Side-chain replacements in a minibinder against a Xanthobacter PC4 family protein

A tryptophan on one of the target's strands is the most distinctive residue of the site, which also takes in neighbouring strands, loops and a leucine-rich helix. The target is a transcriptional coactivator p15/PC4 family protein from Xanthobacter, possibly a single domain of it, and the binder is an 86-residue minibinder with three helices. All structures, and all gains, losses and ties described here, were computed rather than measured.

Target sequence: MKPPASVTIAEWPKNGRETLRVQLTEYQGRPIIDLRVWYEGRDGELRPSRSGLTCSTSHVERLADALAEAVARLKGETE

Starting binder sequence: SSSFEEAYDLFVRMVEEMAEEAEREGLEDPAEFLREYLREVRELMREYAGRREARRALLKSFSEDLEMYARAAEVVRRRLRGGGEQ

Predicted structure:
């Protein structure tokens, strides 16, 4: 997949070779949000991996709420 | 109370809703990669059922991934709301 024209709105390191990148982009003419792991290629440049998710901007609220809830449930207890 | 199953089911339900909406609009499923990721996590959780250390490591990794995606989604939400007080 060739990355479409996009705007990186946030990124931070996941580990020494990988970076989580948040981008605004388009898919089939719709604005979408892409949250994806990028890795360092042979030439030292970051390249997109297959590890990620996409969401239309209309679903961002539900995505954020669902992820926050899932994290809370996973971390709330160790049982 | 919280557990892998509860967190997993919540996320799957959200992904299913996104897929249904995309299908109704005649679009390709934008959550295909997430669905595949979740399926792999579930398969590994079953494989590791009797291996306590491996299962704990997988749960930790899954939790860390969810936290990173949750923070990323929150940044997007704030940006789309025009930088609200979140």
């Amino acid at each position: 997949m060739k990355p479409p024209a996009s705007v990186t709105i946030a990124e931070w390191p996941k580990n020494g070779r990988e970076t989580l990148r948040v981008q605004l982009t388009e898919y089939q003419g719709r604005p979408i949000i892409d949250l994806r792991v990028w890795y360092e290629g042979r030439d030292g440049e970051l390249r997109p991996s297959r590890s990620g998710l996409t969401c239309s901007t209309s679903h961002v609220e539900r995505l954020a709420d669902a992820l926050a809830e899932a994290v809370a449930r996973l971390k709330g207890e160790t049982e | 109370s919280s557990s892998f199953e509860e967190a997993y089911d919540l996320f799957v339900r959200m992904v299913e809703e996104m897929a249904e909406e995309a299908e109704r609009e005649g679009l390709e499923d934008p959550a295909e990669f997430l669905r595949e990721y979740l399926r792999e996590v579930r398969e590994l959780m079953r494989e590791y059922a009797g291996r306590r250390e491996a299962r704990r490591a997988l749960l930790k990794s899954f939790s860390e991934d969810l936290e990173m995606y949750a923070r990323a989604a929150e940044v997007v939400r704030r940006r789309l709301r025009g930088g609200g007080e979140q």

Each variant was made from the running best, initially the starting design, and compared with it. Every replacement was in the binder.

Variant 1. Arg77Ser shortened a third-helix residue that lay against target Glu61 and Ala64 and formed salt bridges with Glu61 and Asp65. Against the target, the variant was predicted to perform worse than the running best, and it was dropped. Serine still touched Glu61, but losing the arginine's reach and charge beside this acidic patch was the likely cost.

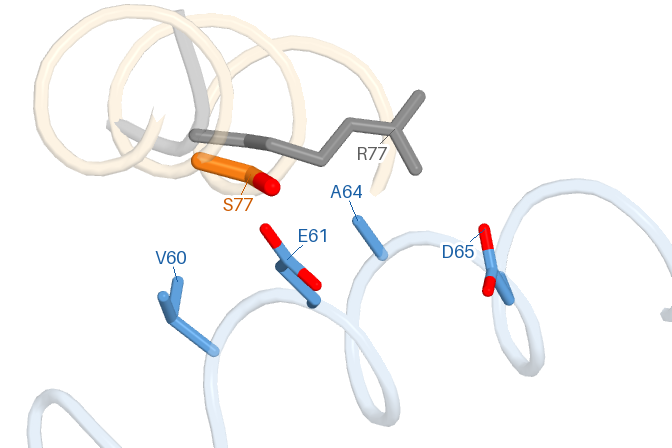
Arg77Ser beside target Val60, Glu61, Ala64 and Asp65, with the old side chain gray, the new one orange and target residues blue. Dashes in these pictures mark polar contacts in a single prediction; some don't hold up in repeat predictions, and the text doesn't count them.

Variant 2. Ser2Glu + Glu25Ser changed a serine that grazed target Glu77 and a first-helix glutamate that formed a salt bridge with target Arg30. The pair probably impaired binding severely, by the prediction, and was discarded. No reliable complex emerged. Removing a charge pair or placing one acid near another could have been responsible, but the effects were not separated.

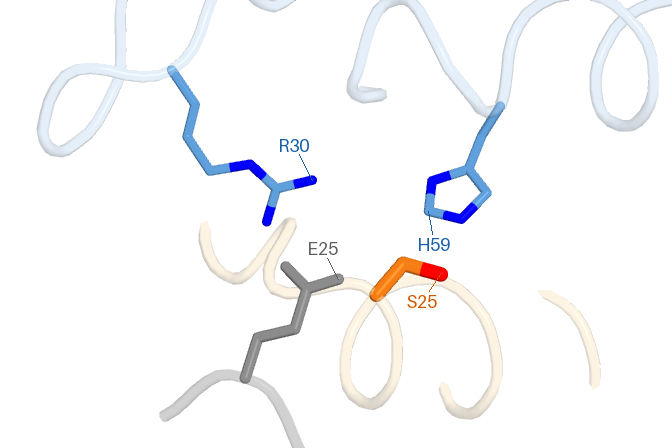
Glu25Ser near target Arg30 and His59, with the variant laid onto the earlier design's pose.

Variant 3. Ala7Tyr + Val76Tyr enlarged a first-helix residue resting on target Ala70 and Leu74 and a third-helix residue resting on target Ile33 and Val60. Relative to the running best, the pair made the predicted interaction far weaker and was not kept. The binder could not be placed with confidence, perhaps because one or both snug nonpolar sites lacked room for a ring.

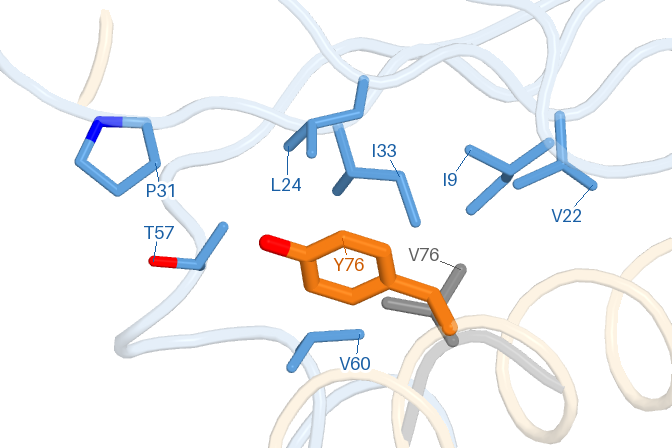
Val76Tyr among target Ile9, Val22, Leu24, Pro31, Ile33, Thr57 and Val60.

Variant 4. Ala72Gly + Arg81Phe altered two third-helix residues: an alanine against target Trp12 and Leu35, and an arginine paired with target Glu61. The modelled interaction benefited, and this variant became the running best. Gly72 only brushed target Trp12, Val22 and Leu35, while Phe81 covered target Val60 and Glu61, and binder Met68 reached target Val37. A closer approach of the helix or the new nonpolar cover may have helped, though neither replacement was tested alone.

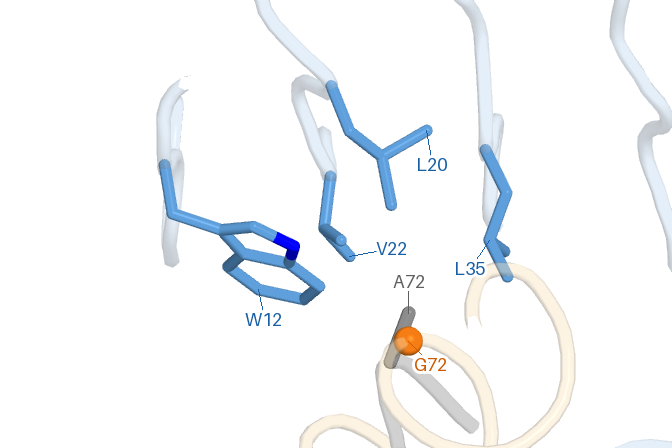
Ala72Gly beside target Trp12, Leu20, Val22 and Leu35.

Variant 5. Tyr69Phe removed the hydroxyl from a third-helix ring set among target Leu35, Gly52, Leu53 and Leu67. Under this replacement, predicted affinity moved sharply downward, and tyrosine was retained. Phenylalanine met target Leu20, Leu35 and Leu67 but lost Gly52 and Leu53. The hydroxyl therefore seemed to hold the ring against that strand, even in largely nonpolar surroundings.

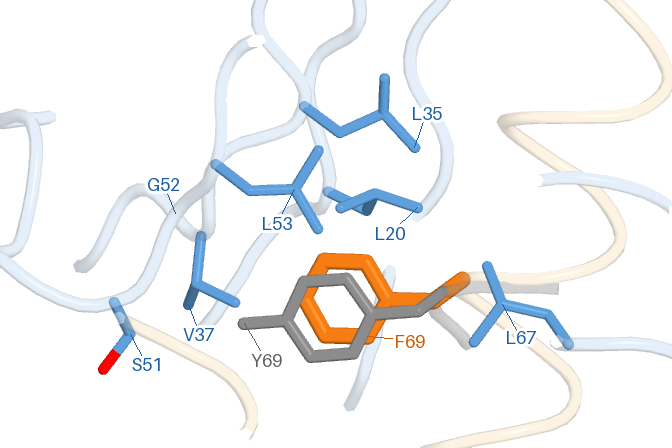
Tyr69Phe among target Leu20, Leu35, Val37, Ser51, Gly52, Leu53 and Leu67.

Variant 6. Ala7Leu + Glu21Arg changed the alanine against target Ala70 and Leu74, together with a first-helix glutamate that hydrogen-bonded to target His59 and paired with Arg62. The variant was computed to perform far worse than the running best and was set aside. Arg21 paired with target Glu69 instead, Leu7 merely skimmed target Thr78, and binder Leu10 and Phe11 lost contacts with the target helix. Added bulk, reversed charge or both had apparently displaced the first helix.

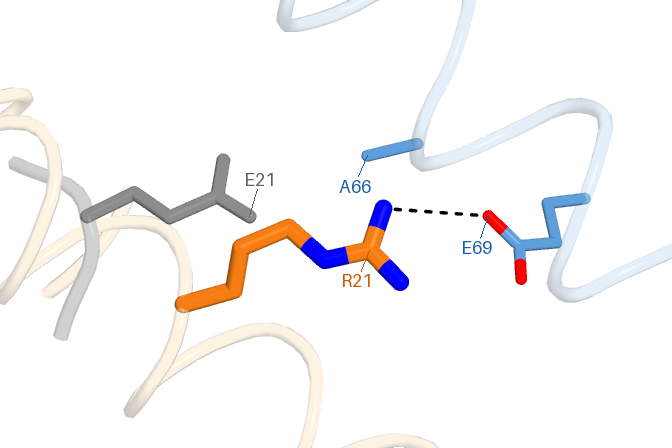
Glu21Arg near target Ala66 and Glu69, with the old binder laid onto the new pose.

Variant 7. Glu25Arg + Pro30Thr reversed the charge paired with target Arg30 and replaced a second-helix proline that lay against target Thr54 and shared a backbone hydrogen bond with it. The pair was expected to impair binding greatly and was not carried forward. No dependable binding arrangement was found. Repulsion between the two arginines was plausible, as was loss of the proline's rigidity.

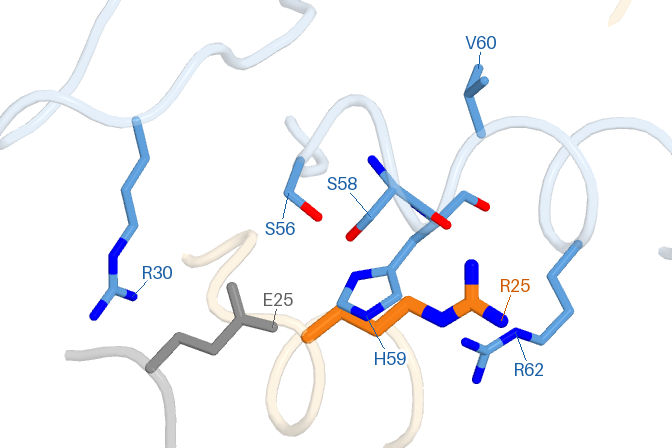
Glu25Arg near target Arg30, Ser56, Ser58, His59, Val60 and Arg62, with the variant laid onto the earlier design's pose.

Variant 8. Arg79Tyr replaced a third-helix arginine that leaned on target Ile9 and hydrogen-bonded to its backbone. Relative to the running best, it made the predicted interaction neither stronger nor weaker, and it was not adopted. Tyrosine kept the Ile9 contact without the hydrogen bond, suggesting that this position did not require a charge.

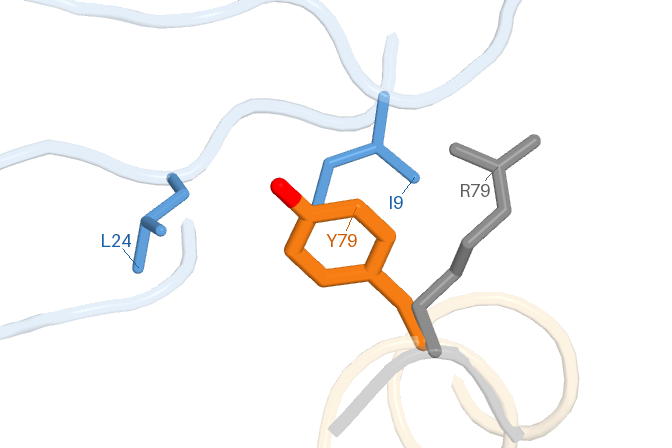
Arg79Tyr beside target Ile9 and Leu24.

Variant 9. Glu25Arg + Ala70Pro again reversed the charge facing target Arg30, and also replaced a third-helix alanine touching target Leu67. The computed interaction suffered heavily, so the running best stood. The position of the binder was left uncertain. Proline lacks the backbone NH needed within a helix, so distortion there was as credible a cause as charge repulsion.

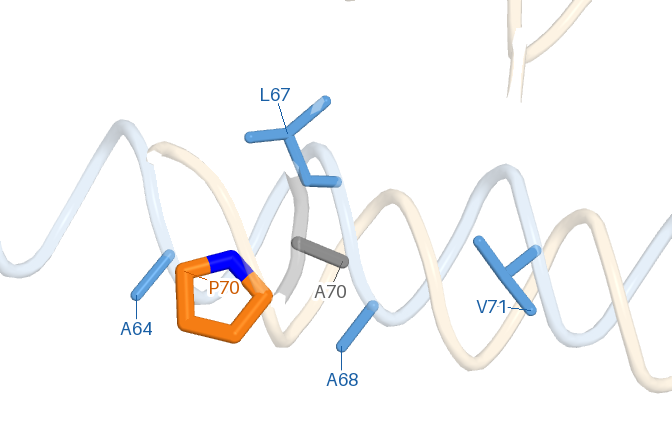
Ala70Pro near target Ala64, Leu67, Ala68 and Val71, with the variant laid onto the earlier design's pose.

Variant 10. Glu67Phe put an aromatic ring in place of a third-helix glutamate lying against target Val71. Under this replacement, modelled affinity moved far downward, and glutamate stayed. No trustworthy complex was obtained. With target Lys75 nearby, the position may have favored a flexible acid over a rigid nonpolar ring.

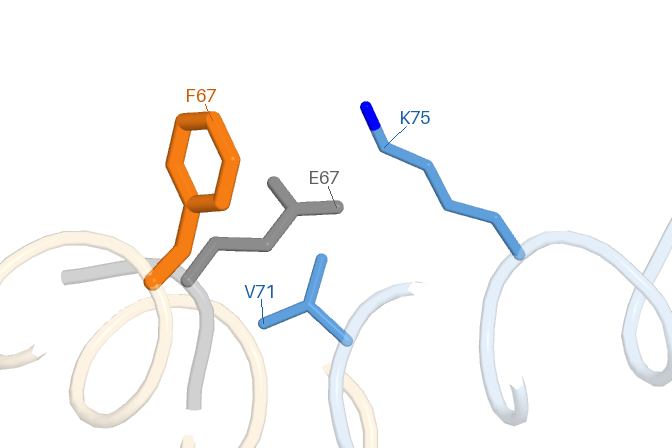
Glu67Phe near target Val71 and Lys75.

Variant 11. Leu59Asp introduced a charge at a third-helix position that had no persistent contact with the target. The variant was predicted to perform far better than the running best and took its place. Asp59 made no lasting contact either. Elsewhere, binder Phe11 gained target Leu53 and binder Asp29 engaged target Tyr27, while the backbone bond from binder Pro30 to target Thr54 was lost. Direct contacts did not explain the gain, which may have reflected a change in how the binder's helices sat.

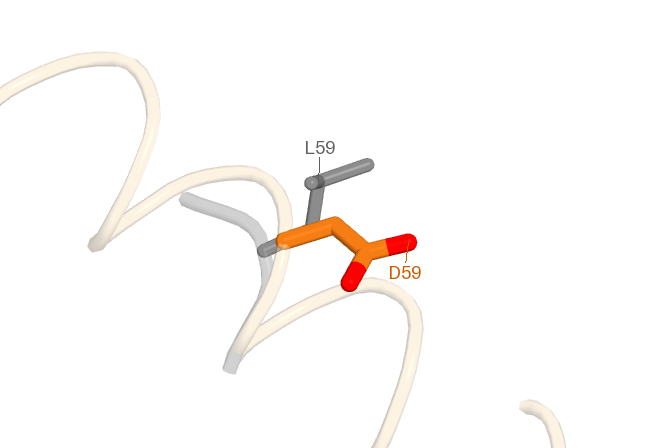
Leu59Asp, with the old binder laid onto the new pose and no target residue close enough to be drawn.

Variant 12. Tyr69Phe was tried in the new background, where the tyrosine touched target Leu20, Leu35, Gly52, Leu53 and Leu67 and hydrogen-bonded to the Gly52 backbone. It probably impaired binding greatly, according to the calculation, and was dropped. Phenylalanine retained Leu20, Leu35 and Leu67 but again lost Gly52 and Leu53, along with the hydrogen bond. Two matching results from this single replacement supported an anchoring role for the hydroxyl.

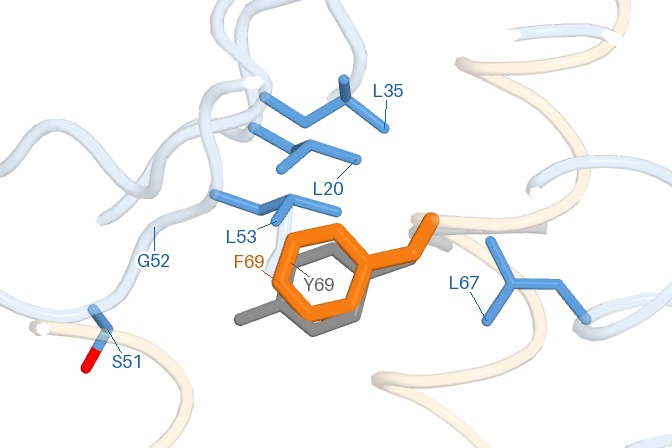
Tyr69Phe among target Leu20, Leu35, Ser51, Gly52, Leu53 and Leu67.

Variant 13. Leu10Ile + Phe81Arg changed a first-helix leucine against target Glu69, Ala70 and Arg73, and restored arginine where phenylalanine covered target Val60 and Glu61. The pair made the predicted interaction weaker than that of the running best and was not kept. Ile10 held the same partners, and Arg81 regained its salt bridge to Glu61 but lost Val60. This fitted a preference for nonpolar cover at position 81, although isoleucine, which suits helices less well than leucine, could also have contributed.

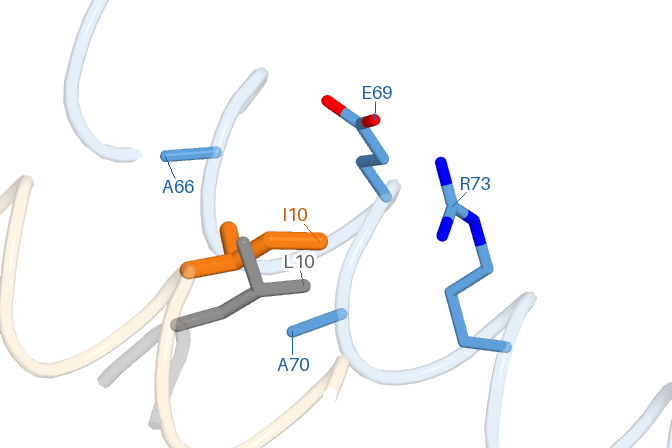
Leu10Ile beside target Ala66, Glu69, Ala70 and Arg73.

Variant 14. Ser3Pro + Phe62Lys replaced a first-helix serine in faint contact with target Arg73, Leu74 and Gly76, and a third-helix phenylalanine that by then had no stable target partner. The modelled interaction suffered badly, and the pair was discarded. No convincing placement of the binder resulted. The sparse original contacts did not account for this, and disturbance of the binder's own fold was one possibility.

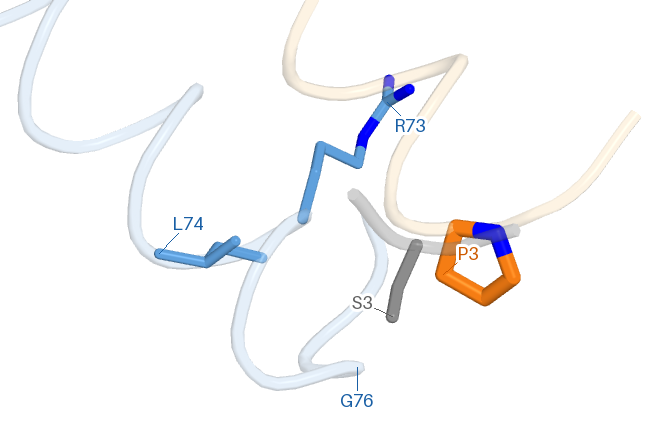
Ser3Pro near target Arg73, Leu74 and Gly76, with the variant laid onto the earlier design's pose.

Variant 15. Leu34Phe + Glu74Gln enlarged a second-helix leucine against target Leu53 and Thr54 and neutralized a third-helix glutamate that grazed target Ala64. Under this pair, predicted affinity moved steeply downward, leaving the running best unchanged. Phe34 touched target Gly52 instead, Gln74 remained peripheral, and binder Asp29 lost its hold on target Tyr27. The ring may have shifted the second helix along the strand, but its effect was not isolated.

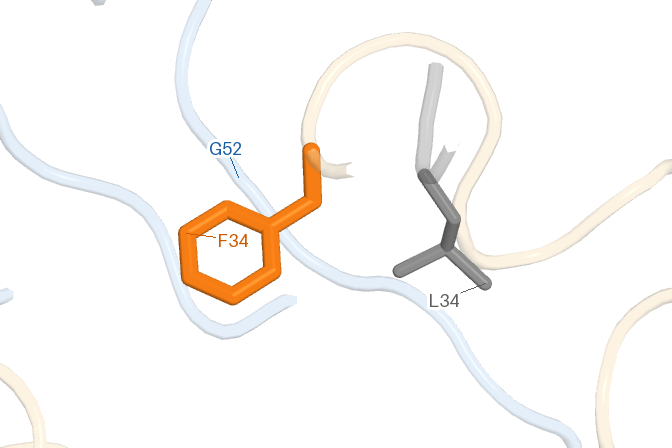
Leu34Phe beside target Gly52, with the old binder laid onto the new pose.

Variant 16. Met14Arg + Gly72Val changed a first-helix methionine nestled against target Leu63, Ala66 and Leu67, and the glycine lying lightly over target Trp12, Val22 and Leu35. The variant was computed to perform far worse than the running best and was set aside. Arg14 paired with target Glu69 and kept Ala66 but left both leucines, while Val72 pressed on Trp12 and Val22. Lost nonpolar contact, crowding at position 72 or both probably outweighed the new salt bridge.

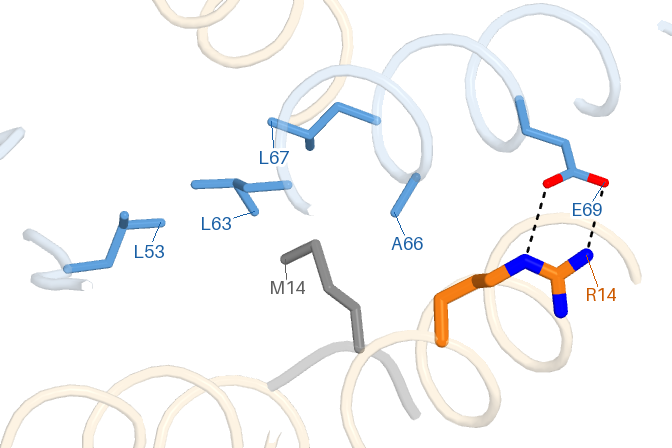
Met14Arg among target Leu53, Leu63, Ala66, Leu67 and Glu69.

Variant 17. Glu6Gln neutralized a first-helix glutamate that only brushed target Arg73 in the running best. It probably made no difference to predicted binding and was not adopted. Glutamine settled against Arg73, suggesting that this edge position could do without a negative charge.

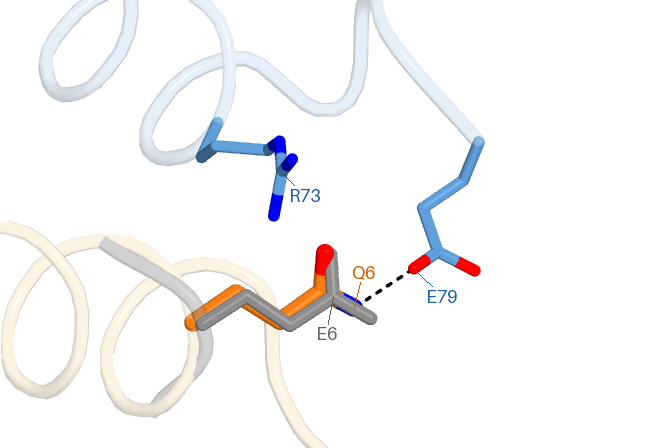
Glu6Gln near target Arg73 and Glu79.

Variant 18. Met68His + Arg79Phe replaced two third-helix residues: a methionine against target Trp12, Lys14 and Leu20, and the arginine against target Ile9. Relative to the running best, the pair made the predicted interaction stronger, and it was carried forward. His68 hydrogen-bonded to Trp12 while keeping Lys14 and Leu20, Phe79 kept Ile9, and binder Met14 gained target Leu53. The earlier tie with tyrosine at position 79 hinted that the histidine's hydrogen bond mattered more, but neither replacement was tested alone.

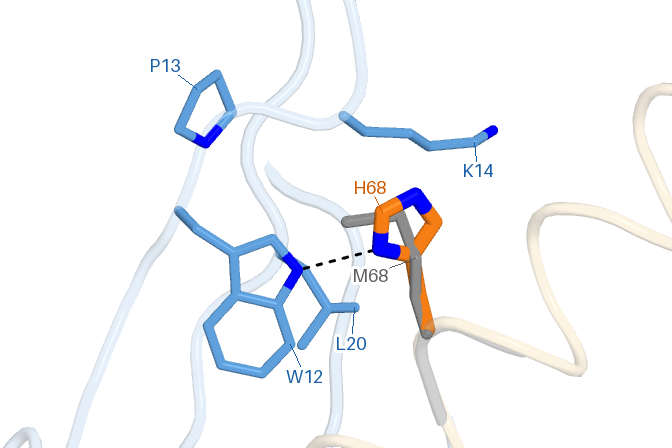
Met68His beside target Trp12, Pro13, Lys14 and Leu20.

The best design overall was variant 18, which carried Leu59Asp + Met68His + Ala72Gly + Arg79Phe + Arg81Phe. It was predicted to bind far better than the starting design, with a confidently modelled interface.

Final binder sequence: SSSFEEAYDLFVRMVEEMAEEAEREGLEDPAEFLREYLREVRELMREYAGRREARRALDKSFSEDLEHYARGAEVVRRFLFGGGEQ

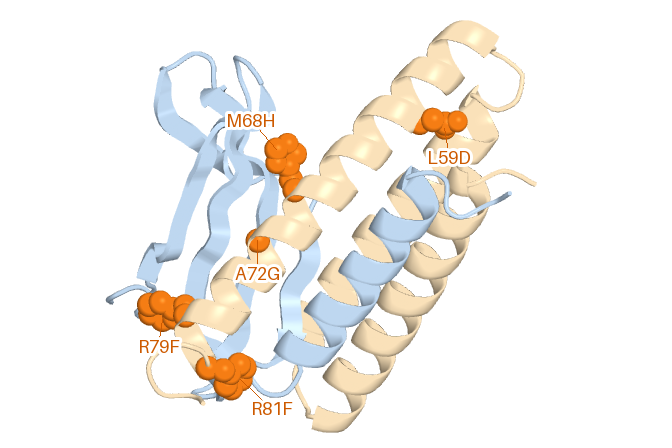
The whole final complex, with the target pale blue, the binder pale orange and side chains that differ from the start shown as orange spheres.

The predictions favored a mostly nonpolar interface, carried by the binder's first and third helices and held by a few polar contacts. The clearest requirement was binder Tyr69, with its ring among the target's leucines and its hydroxyl at the Gly52 backbone. Single replacements also supported glutamate at binder position 67, near target Val71 and Lys75, and arginine at 77, by target Glu61. Aspartate was strongly favored over leucine at binder position 59, apparently indirectly, while positions 6 and 79 tolerated loss of charge.

Evidence from paired replacements was less certain. It favored compact residues at binder positions 7, 72 and 76, flexible nonpolar ones at 14 and 34, and acids at 21 and 25, near target His59 and Arg30. It also favored histidine at binder position 68, beside target Trp12, and phenylalanine at 81, near target Val60 and Glu61. The predictions argued against removing the Tyr69 hydroxyl and, more tentatively, against crowding the snug sites, adding proline to helices, facing the target's basic residues with arginine, or trading nonpolar contact for a salt bridge.